The target is a VWA domain-containing protein from Acidobacteriota: MGASLGLIALSLLLATTERAVAVVQAPDSPVRLEKLKILSTDDAPPVLIYAATNLTDNELEQFTVTVFVFNREGRLKARQVAPGRRTLEARGTKYSAMVLDVGAIDATDTFMAGVDQAQRAGSEQWWRSDLRTLAEEAAKRSLSLKPVA

The starting antibody Fv, numbered sequentially along each chain, is: VH: DVQLQESGPSLVKPSQTLSLTCSVTGDSIRNGPWSWIRKFPGNRLEYMGYVDLIGYTKYNPSLKSRISITRDTSKNQYYLDLNSVTTEDTATYYCANKSGSYWGQGTLVTVSA VL: DIVLTQSPATLSVTPGNSVSLSCRASQSIKYNLHWYQQKSHESPRLLIKYKKTLQSGIPSRFSGSGSGTDFTLSINSVETEDFGMYFCQQSASFPPTFGGGTKLEIK

The two are predicted to dock like this:
């Protein structure tokens, strides 16, 4: 428990392979995900690393990131939601990592990630999106339809 | 420190709905997926289902038509409803976070006429 | 559902000796195997996640190993507080399933 996220990520890079992950995003999302990588080893759960940028002029108190896993036929195998870094300042960017607890992963599985809800600081209202429907539609088309910035 | 505690009736009659509450302290229920697990007489554990951070639920297929897991973020509680119970639903019911690092103490529910 | 078979059902050991508990899966679950301890009148306590990752606060005499379908929980130099039930659990395929348990008791 003592290692920082940076030290853990570096160790994984030295012993790991990268898996691609596509971004799925509602057009009105207040947060953009960038620089996504899934770092995988044979013997441990994968880790998603990403940068999240607040696209608004208001501080965001919190947001959530969802990862979707699809098989080669485009069927949803697994879905995991986790909180992003809290207190994401207006127009700001924060980096984060997320351990994937998504069950068994095959070499032919594909990954998508997106932001499905966010809360403006000082507000009890949440922006929300139906990210599952968007992800399922994207899985049937192609990963190349939504390039990762 | 995160703590979970189950509450609800200890005796339920067959054909009724078993309803349990899990109260969470030391963390917001919005910050983690939350599960229900039960342990039958004879030490058999069964995973029942979970509700995640955005309210999505997933249920054990063996229970799908009978189970409902809901939450109330203003009370920091989540709930189990199990419909149409029989004596075979007699078990100790646990709430836990999905990763399994925090568990309630468990509550024995007996289904008996 | 993935079936987990634990053996032996009961394991008697003298404190200070080492033991190994077995969990075998009906199909490959890779690293998605977790170990719990449950003492009488207590909740399950997570010991090991993902085959070999020792959880915070768990003594280093516990360790996990294995691959694919065959997994082992090892306890080096068993202490009196270690007696109780041990369960394995898989998270490779929903629903998660548990093994039938191994009772570790004093010899």
């Amino acid at each position: 428990m003592g290692a920082s996220l940076g030290l853990i990520a570096l160790s994984l890079l030295l012993a790991t392979t990268e898996r691609a992950v596509a971004v799925v995003q509602a057009p009105d999302s207040p947060v953009r995900l960038e620089k996504l990588k899934i770092l995988s080893t044979d013997d441990a759960p994968p880790v998603l690393i990403y940068a999240a940028t607040n696209l608004t002029d208001n501080e965001l108190e919190q947001f959530t990131v969802t990862v979707f896993v699809f098989n080669r036929e485009g069927r949803l195998k697994a879905r995991q939601v986790a909180p992003g870094r809290r207190t994401l300042e207006a127009r700001g960017t924060k980096y984060s990592a997320m351990v994937l607890d998504v069950g068994a992963i095959d070499a032919t599985d594909t990954f998508m990630a997106g932001v499905d809800q966010a809360q403006r600081a000082g507000s009890e209202q949440w922006w929300r999106s139906d990210l599952r429907t968007l992800a399922e539609e994207a899985a049937k088309r192609s990963l190349s339809l939504k390039p990762v910035a | 420190d995160v703590q979970l505690q189950e509450s609800g009736p200890s005796l339920v009659k067959p054909s009724q709905t078993l309803s349990l509450t899990c109260s969470v302290t030391g963390d917001s229920i919005r910050n983690g997926p939350w599960s229900w697990i039960r342990k039958f007489p004879g030490n058999r554990l069964e995973y029942m289902g979970y509700v995640d951070l955005i309210g999505y639920t997933k249920y054990n297929p063996s229970l799908k038509s009978r189970i409902s897991i809901t939450r109330d973020t203003s009370k920091n509680q989540y709930y189990l409803d199990l419909n149409s119970v029989t004596t075979e639903d007699t078990a100790t019911y646990y709430c836990a976070n999905k990763s399994g690092s925090y568990w309630g103490q468990g509550t024995l529910v007996t289904v008996s006429a | 559902d993935i079936v987990l078979t634990q053996s032996p059902a009961t394991l008697s050991v003298t404190p200070g000796n080492s033991v190994s508990l077995s969990c075998r899966a009906s199909q490959s679950i890779k690293y998605n195997l977790h170990w719990y301890q449950q003492k009488s009148h207590e909740s399950p306590r997570l010991l090991i996640k993902y085959k070999k990752t020792l959880q915070s606060g768990i003594p280093s005499r516990f360790s996990g190993s294995g691959s694919g379908t065959d997994f082992t929980l090892s306890i080096n130099s068993v202490e009196t507080e270690d007696f109780g039930m041990y369960f394995c659990q898989q998270s490779a395929s929903f629903p998660p399933t548990f093994g039938g348990g191994t009772k570790l008791e004093i010899k």

All structures and outcomes here come from computed predictions, not from measurements of binding.

Light-chain Y31, in CDR-L1, lies against the target's D43, A44 and P45. What follows from changing Y to V at position 31? The variant comes out ahead in the prediction and becomes the best design so far. Valine keeps D43 and A44 but gives up P45, while heavy-chain R30 leaves target W126. A compact side chain may suit this loop, though the contacts alone do not explain the gain.

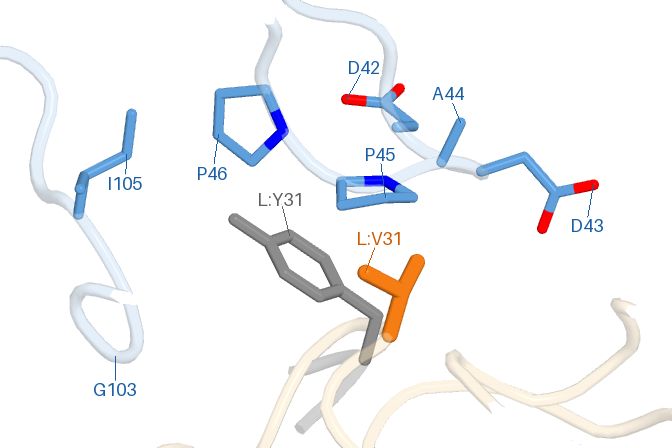
Light-chain Y to V at position 31 beside target D43, A44 and P45, with the old side chain gray, the new one orange and target residues blue. Here and below, any dashes link polar atoms that lie close in one sampled model; the text counts only contacts that most of the models share.

Heavy-chain R30 sits near the target's like-charged R128, and light-chain Y50 rests on target P45. What if R to I at position 30 accompanies Y to Q at position 50? This pair comes out far behind. The model cannot place the binder reliably, so neither new residue's contacts can be read. Losing the aromatic ring against proline is a possible cause.

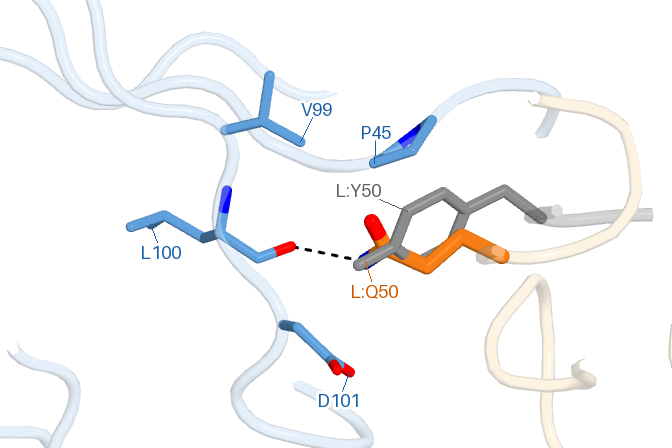
Light-chain Y to Q at position 50, near target P45 and D101.

Heavy-chain K58 only grazes target K77, while light-chain Y50 still meets target P45. How do K to Y at position 58 and Y to W at position 50 fare? Together they come out ahead, and both are carried forward. Y58 hydrogen-bonds to target R79, and W50 offers P45 a broader ring. Either could account for the gain.

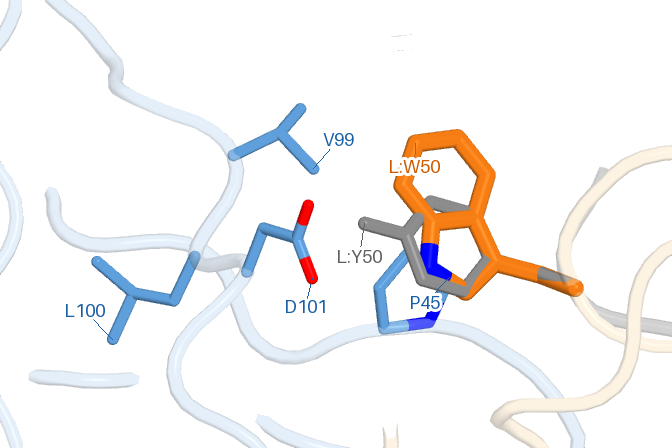
Light-chain Y to W at position 50, near target P45 and D101.

Light-chain N32 brushes target G103 and A104, light-chain S91 brushes D101 and G103, and heavy-chain R30 remains near R128. What comes of N to Y at position 32, S to G at position 91 and R to K at position 30? The prediction puts this variant far behind. Y32 presses against G103 and A104 and hydrogen-bonds to the G103 backbone, G91 skims the same loop, and K30 finds no stable partner. Heavy-chain L53 loses target P83, so the bulky tyrosine may disturb the wider fit.

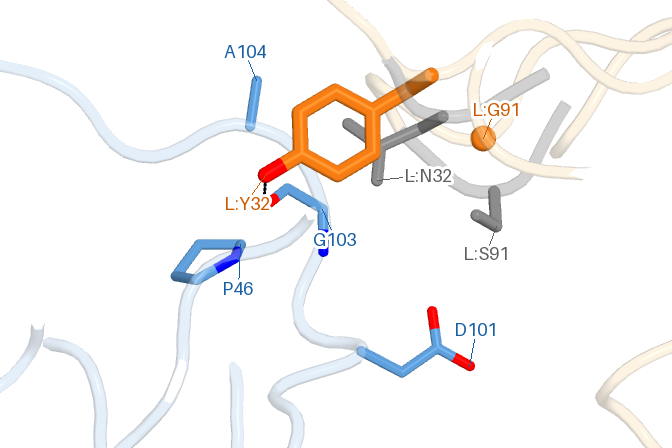
Light-chain N to Y at position 32 and S to G at position 91, near target D101, G103 and A104.

Heavy-chain N31, in CDR-H1, makes faint contact with target Q62. What does N to R at position 31 do? The variant comes out about level and is not kept. Arginine hydrogen-bonds to Q62 but also lies against the target's positive R86, so repulsion may cancel the benefit.

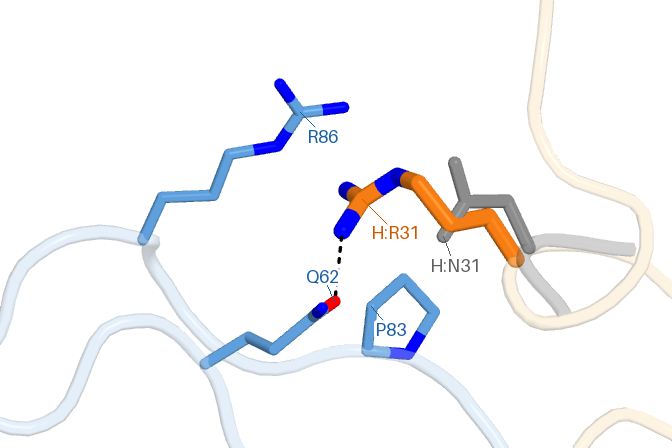
Heavy-chain N to R at position 31, near target Q62 and R86.

With heavy-chain R30 near target R128 and N31 just reaching Q62, what if R to W at position 30 joins N to R at position 31? The prediction is again about even, and neither is retained. W30 meets target W126, and R31 touches P83 as well as Q62 and R86. On this background, tryptophan's added contact brings no evident advantage.

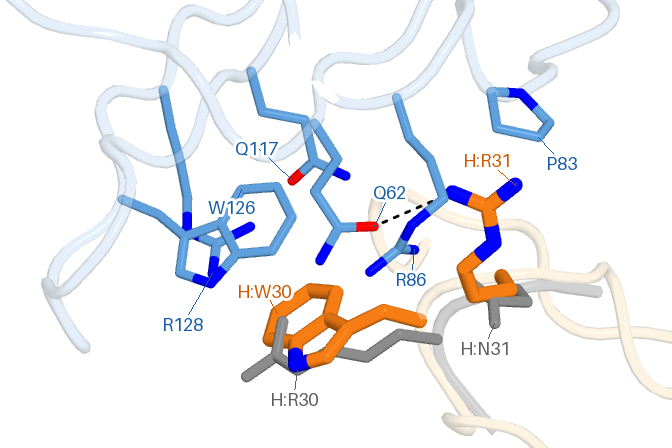
Heavy-chain R to W at position 30 and N to R at position 31, near target Q62, R86 and W126.

In heavy-chain CDR-H2, Y56 leans on target R79 and hydrogen-bonds to D130, while Y58 hydrogen-bonds to R79. How do Y to R at position 56 and Y to V at position 58 compare? They come out behind. R56 forms a salt bridge with D130 but sets a positive charge against R79. V58 has no lasting contact, and heavy-chain I54 loses target D116. The charge clash and lost contacts probably outweigh the bridge.

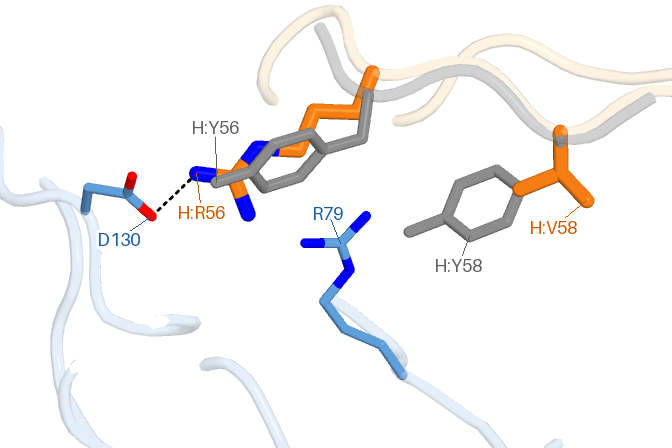
Heavy-chain Y to R at position 56 and Y to V at position 58, near target R79 and D130.

Heavy-chain I54 touches target V81, D116 and Q117, and light-chain N32 grazes G103 and A104. What happens with I to W at position 54 and N to T at position 32? The variant falls far behind in the prediction. W54 hydrogen-bonds to D116 and spreads over R79 and R128 to D130, while T32 loses touch. Despite new contacts elsewhere, heavy-chain L53 leaves target A82 and P83, and Y56 leaves R79. Tryptophan may be too large to preserve that arrangement.

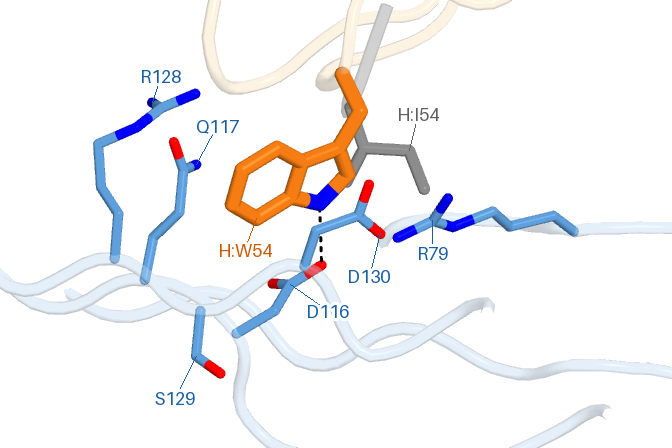
Heavy-chain I to W at position 54, with the old binder laid onto the new pose, near target R79, D116 and R128 to D130.

Heavy-chain P33 has no consistent target partner, and heavy-chain Y58 hydrogen-bonds to target R79. Where do P to A at position 33 and Y to K at position 58 lead? They finish about level and are set aside. A33 also stays clear of the target, and K58 merely brushes K77. Heavy-chain D52 gains target V81 as Y56 loses its bond to D130. Y58 looks dispensable, hinting that light-chain W50 supplied the earlier gain, though the alanine clouds the comparison.

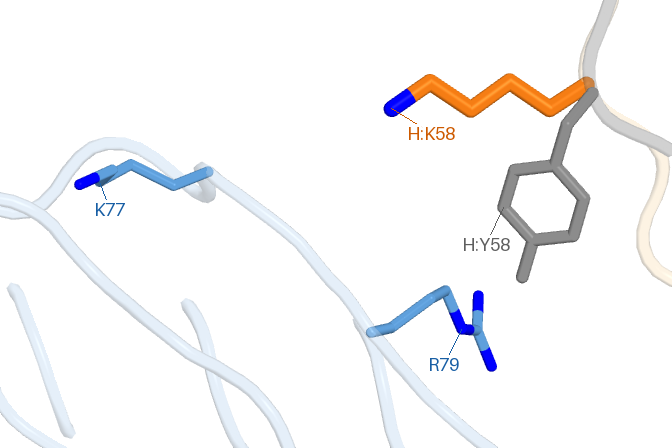
Heavy-chain Y to K at position 58, near target K77 and R79.

Heavy-chain L53 covers V81, A82 and P83 on a target strand. What is the effect of L to N at position 53? This substitution comes out behind. The pose shifts, with asparagine hydrogen-bonding to R79 and D116 and keeping only V81 of the original patch. Heavy-chain I54 and Y56 also lose contacts. New polar bonds apparently cannot replace leucine's hydrophobic fit.

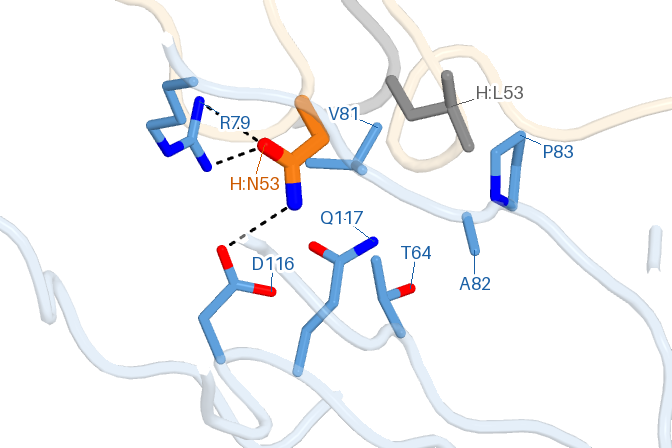
Heavy-chain L to N at position 53, near target R79, V81, P83 and D116.

On the heavy chain, D52 grazes target V81, L53 spans V81 to P83, and Y56 meets R79 and D130. What about D to T at position 52, L to V at position 53 and Y to D at position 56? The combination lands far behind. T52 makes no stable contact and V53 reaches only V81, although D56 forms a salt bridge with R79. Reduced coverage of the hydrophobic strand is a plausible contributor.

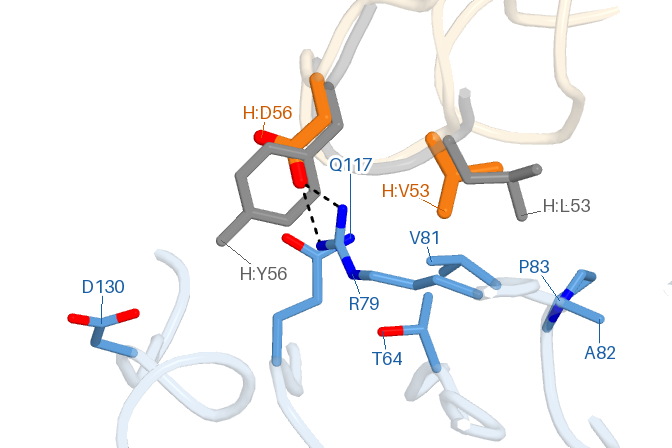
Heavy-chain L to V at position 53 and Y to D at position 56, near target R79, V81 and P83.

Heavy-chain R30 still neighbours target R128. How does R to G at position 30 fare alone? It comes out roughly even and is not adopted. Glycine makes no lasting contact, and heavy-chain Y56 loses its bond to target D130. The arginine seems to contribute little on balance.

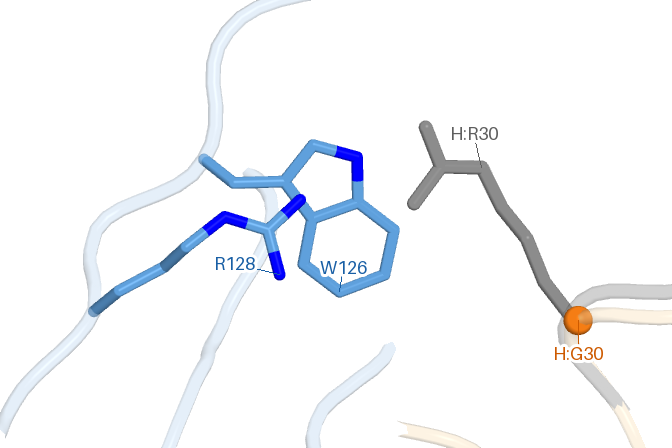
Heavy-chain R to G at position 30, near target W126 and R128.

Heavy-chain R30 lies near target R128, heavy-chain I54 touches V81, D116 and Q117, and light-chain A92 shares a backbone hydrogen bond with A104. What results from R to F at position 30, I to T at position 54 and A to G at position 92? The variant comes out ahead and is now the best design so far. F30 nestles against Q62, T64 and W126, T54 hydrogen-bonds to R79 while keeping V81 and Q117, and G92 preserves the backbone bond. Heavy-chain D52 gains a salt bridge with target R79, and L53 a backbone hydrogen bond to Q117. The heavy chain seems to seat more closely, but no single substitution can be credited.

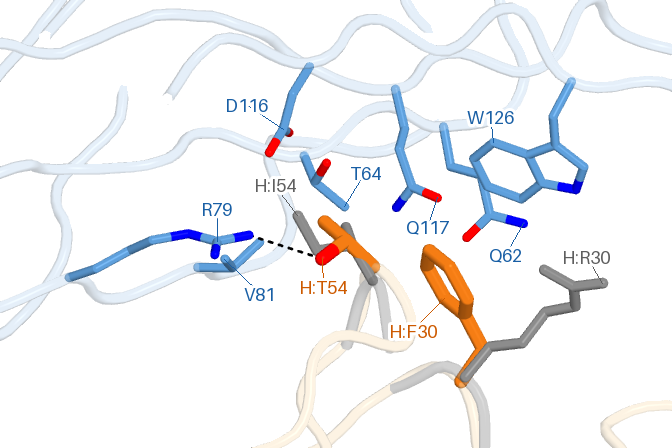
Heavy-chain R to F at position 30 and I to T at position 54, near target Q62, T64, R79, V81 and W126.

Heavy-chain L53 now contacts target T64, V81 to P83 and Q117. What does L to Y at position 53 bring? The prediction places it far behind. Tyrosine hydrogen-bonds to T66 and D116 but leaves T64, A82 and P83. Heavy-chain F30 loses T64, and D52 and T54 lose V81, suggesting that the long, polar-tipped ring displaces its neighbours.

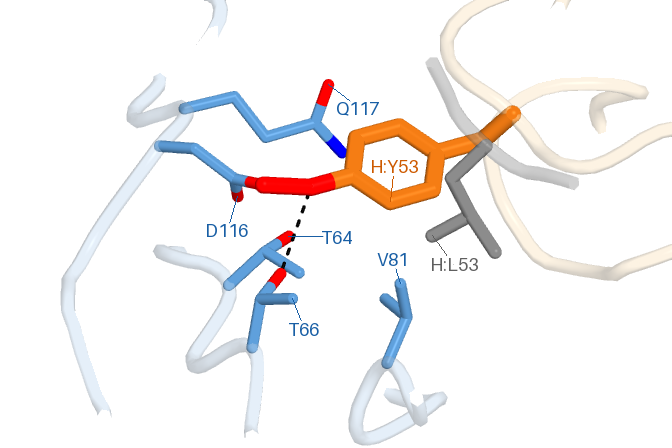
Heavy-chain L to Y at position 53, with the old binder laid onto the new pose, near target T64, T66, V81 and D116.

On the heavy chain, N31 skims target Q62 and R86, L53 covers T64 and V81 to P83, and Y56 rests against R79. How do N to S at position 31, L to F at position 53 and Y to R at position 56 perform? They come out behind. S31 loses contact, F53 keeps only T64 and P83, and R56 crowds the like-charged R79, which loses its bonds to heavy-chain D52 and T54. Both shape and charge may be at fault.

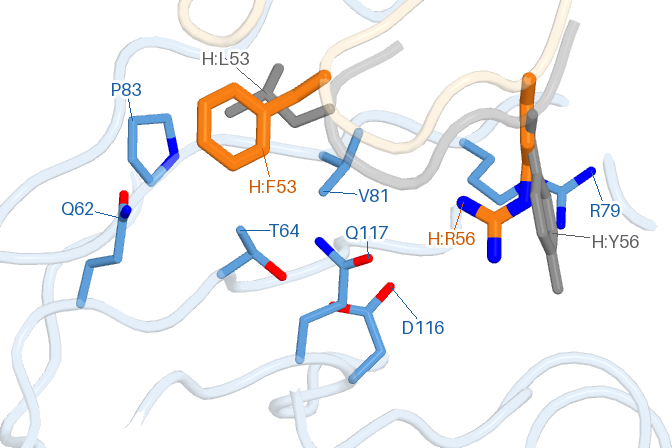
Heavy-chain L to F at position 53 and Y to R at position 56, near target T64, R79 and P83.

Light-chain V31 meets target D43 and A44, and light-chain N32 meets G103. What follows V to P at position 31 with N to L at position 32? This variant comes out far behind. P31 keeps only D43, and although L32 adds A104, light-chain K30 loses A104 and its hydrogen bond to the target's I105 backbone. Either substitution might distort CDR-L1.

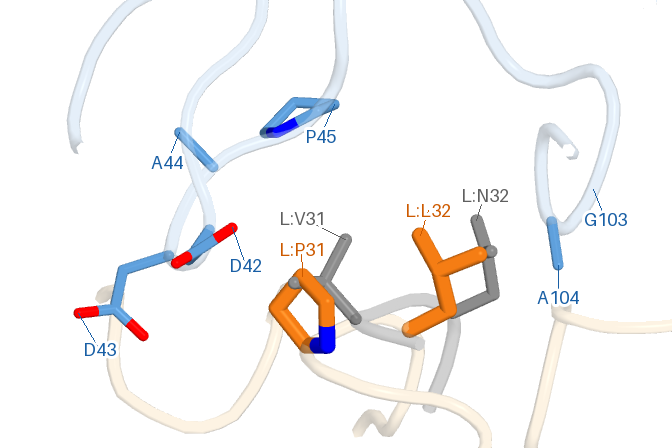
Light-chain V to P at position 31 and N to L at position 32, near target D43, A44, G103 and A104.

The best design overall carries heavy-chain F30, T54 and Y58 with light-chain V31, W50 and G92. It comes out far ahead of the start, with a confidently predicted interface: VH: DVQLQESGPSLVKPSQTLSLTCSVTGDSIFNGPWSWIRKFPGNRLEYMGYVDLTGYTYYNPSLKSRISITRDTSKNQYYLDLNSVTTEDTATYYCANKSGSYWGQGTLVTVSA VL: DIVLTQSPATLSVTPGNSVSLSCRASQSIKVNLHWYQQKSHESPRLLIKWKKTLQSGIPSRFSGSGSGTDFTLSINSVETEDFGMYFCQQSGSFPPTFGGGTKLEIK

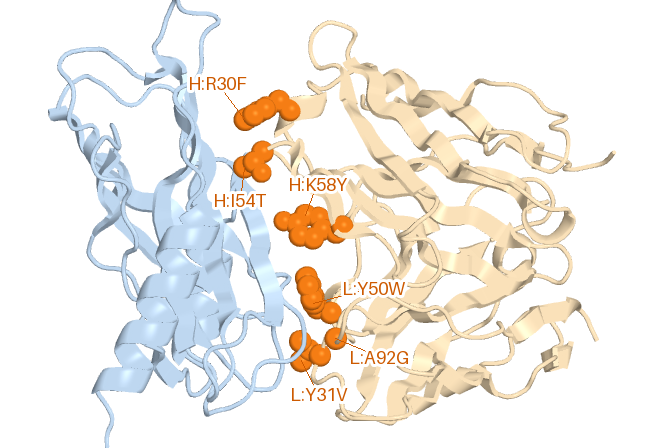
The whole final complex, with the target pale blue, the binder pale orange and side chains that differ from the start as orange spheres.

Against the target's strands, the predictions favor a medium-sized hydrophobic side chain, heavy-chain L53, over T64 and V81 to P83. Around target R79 they favor acidic, small polar and aromatic partners, supplied by heavy-chain D52, T54 and Y56. Heavy-chain F30 fits beside target W126, though its separate value is uncertain.

At the target's loops, they favor compact light-chain V31 by D43 and A44, and aromatic light-chain W50 on P45. Lysines, never varied, meet the acidic residues: light-chain K51 and K52 pair with D43, and heavy-chain K98 with D101. Light-chain K30 and G92 hydrogen-bond to the target backbone at I105 and A104.

The clearest thing to avoid is replacing heavy-chain L53 with a polar or bulky residue. Variants that replace heavy-chain Y56 or light-chain N32, or put tryptophan at heavy-chain position 54, also come out behind, though always with other substitutions present. Throughout, the predictions favor preserving the fit on the hydrophobic strand over adding a hydrogen bond or salt bridge at its expense.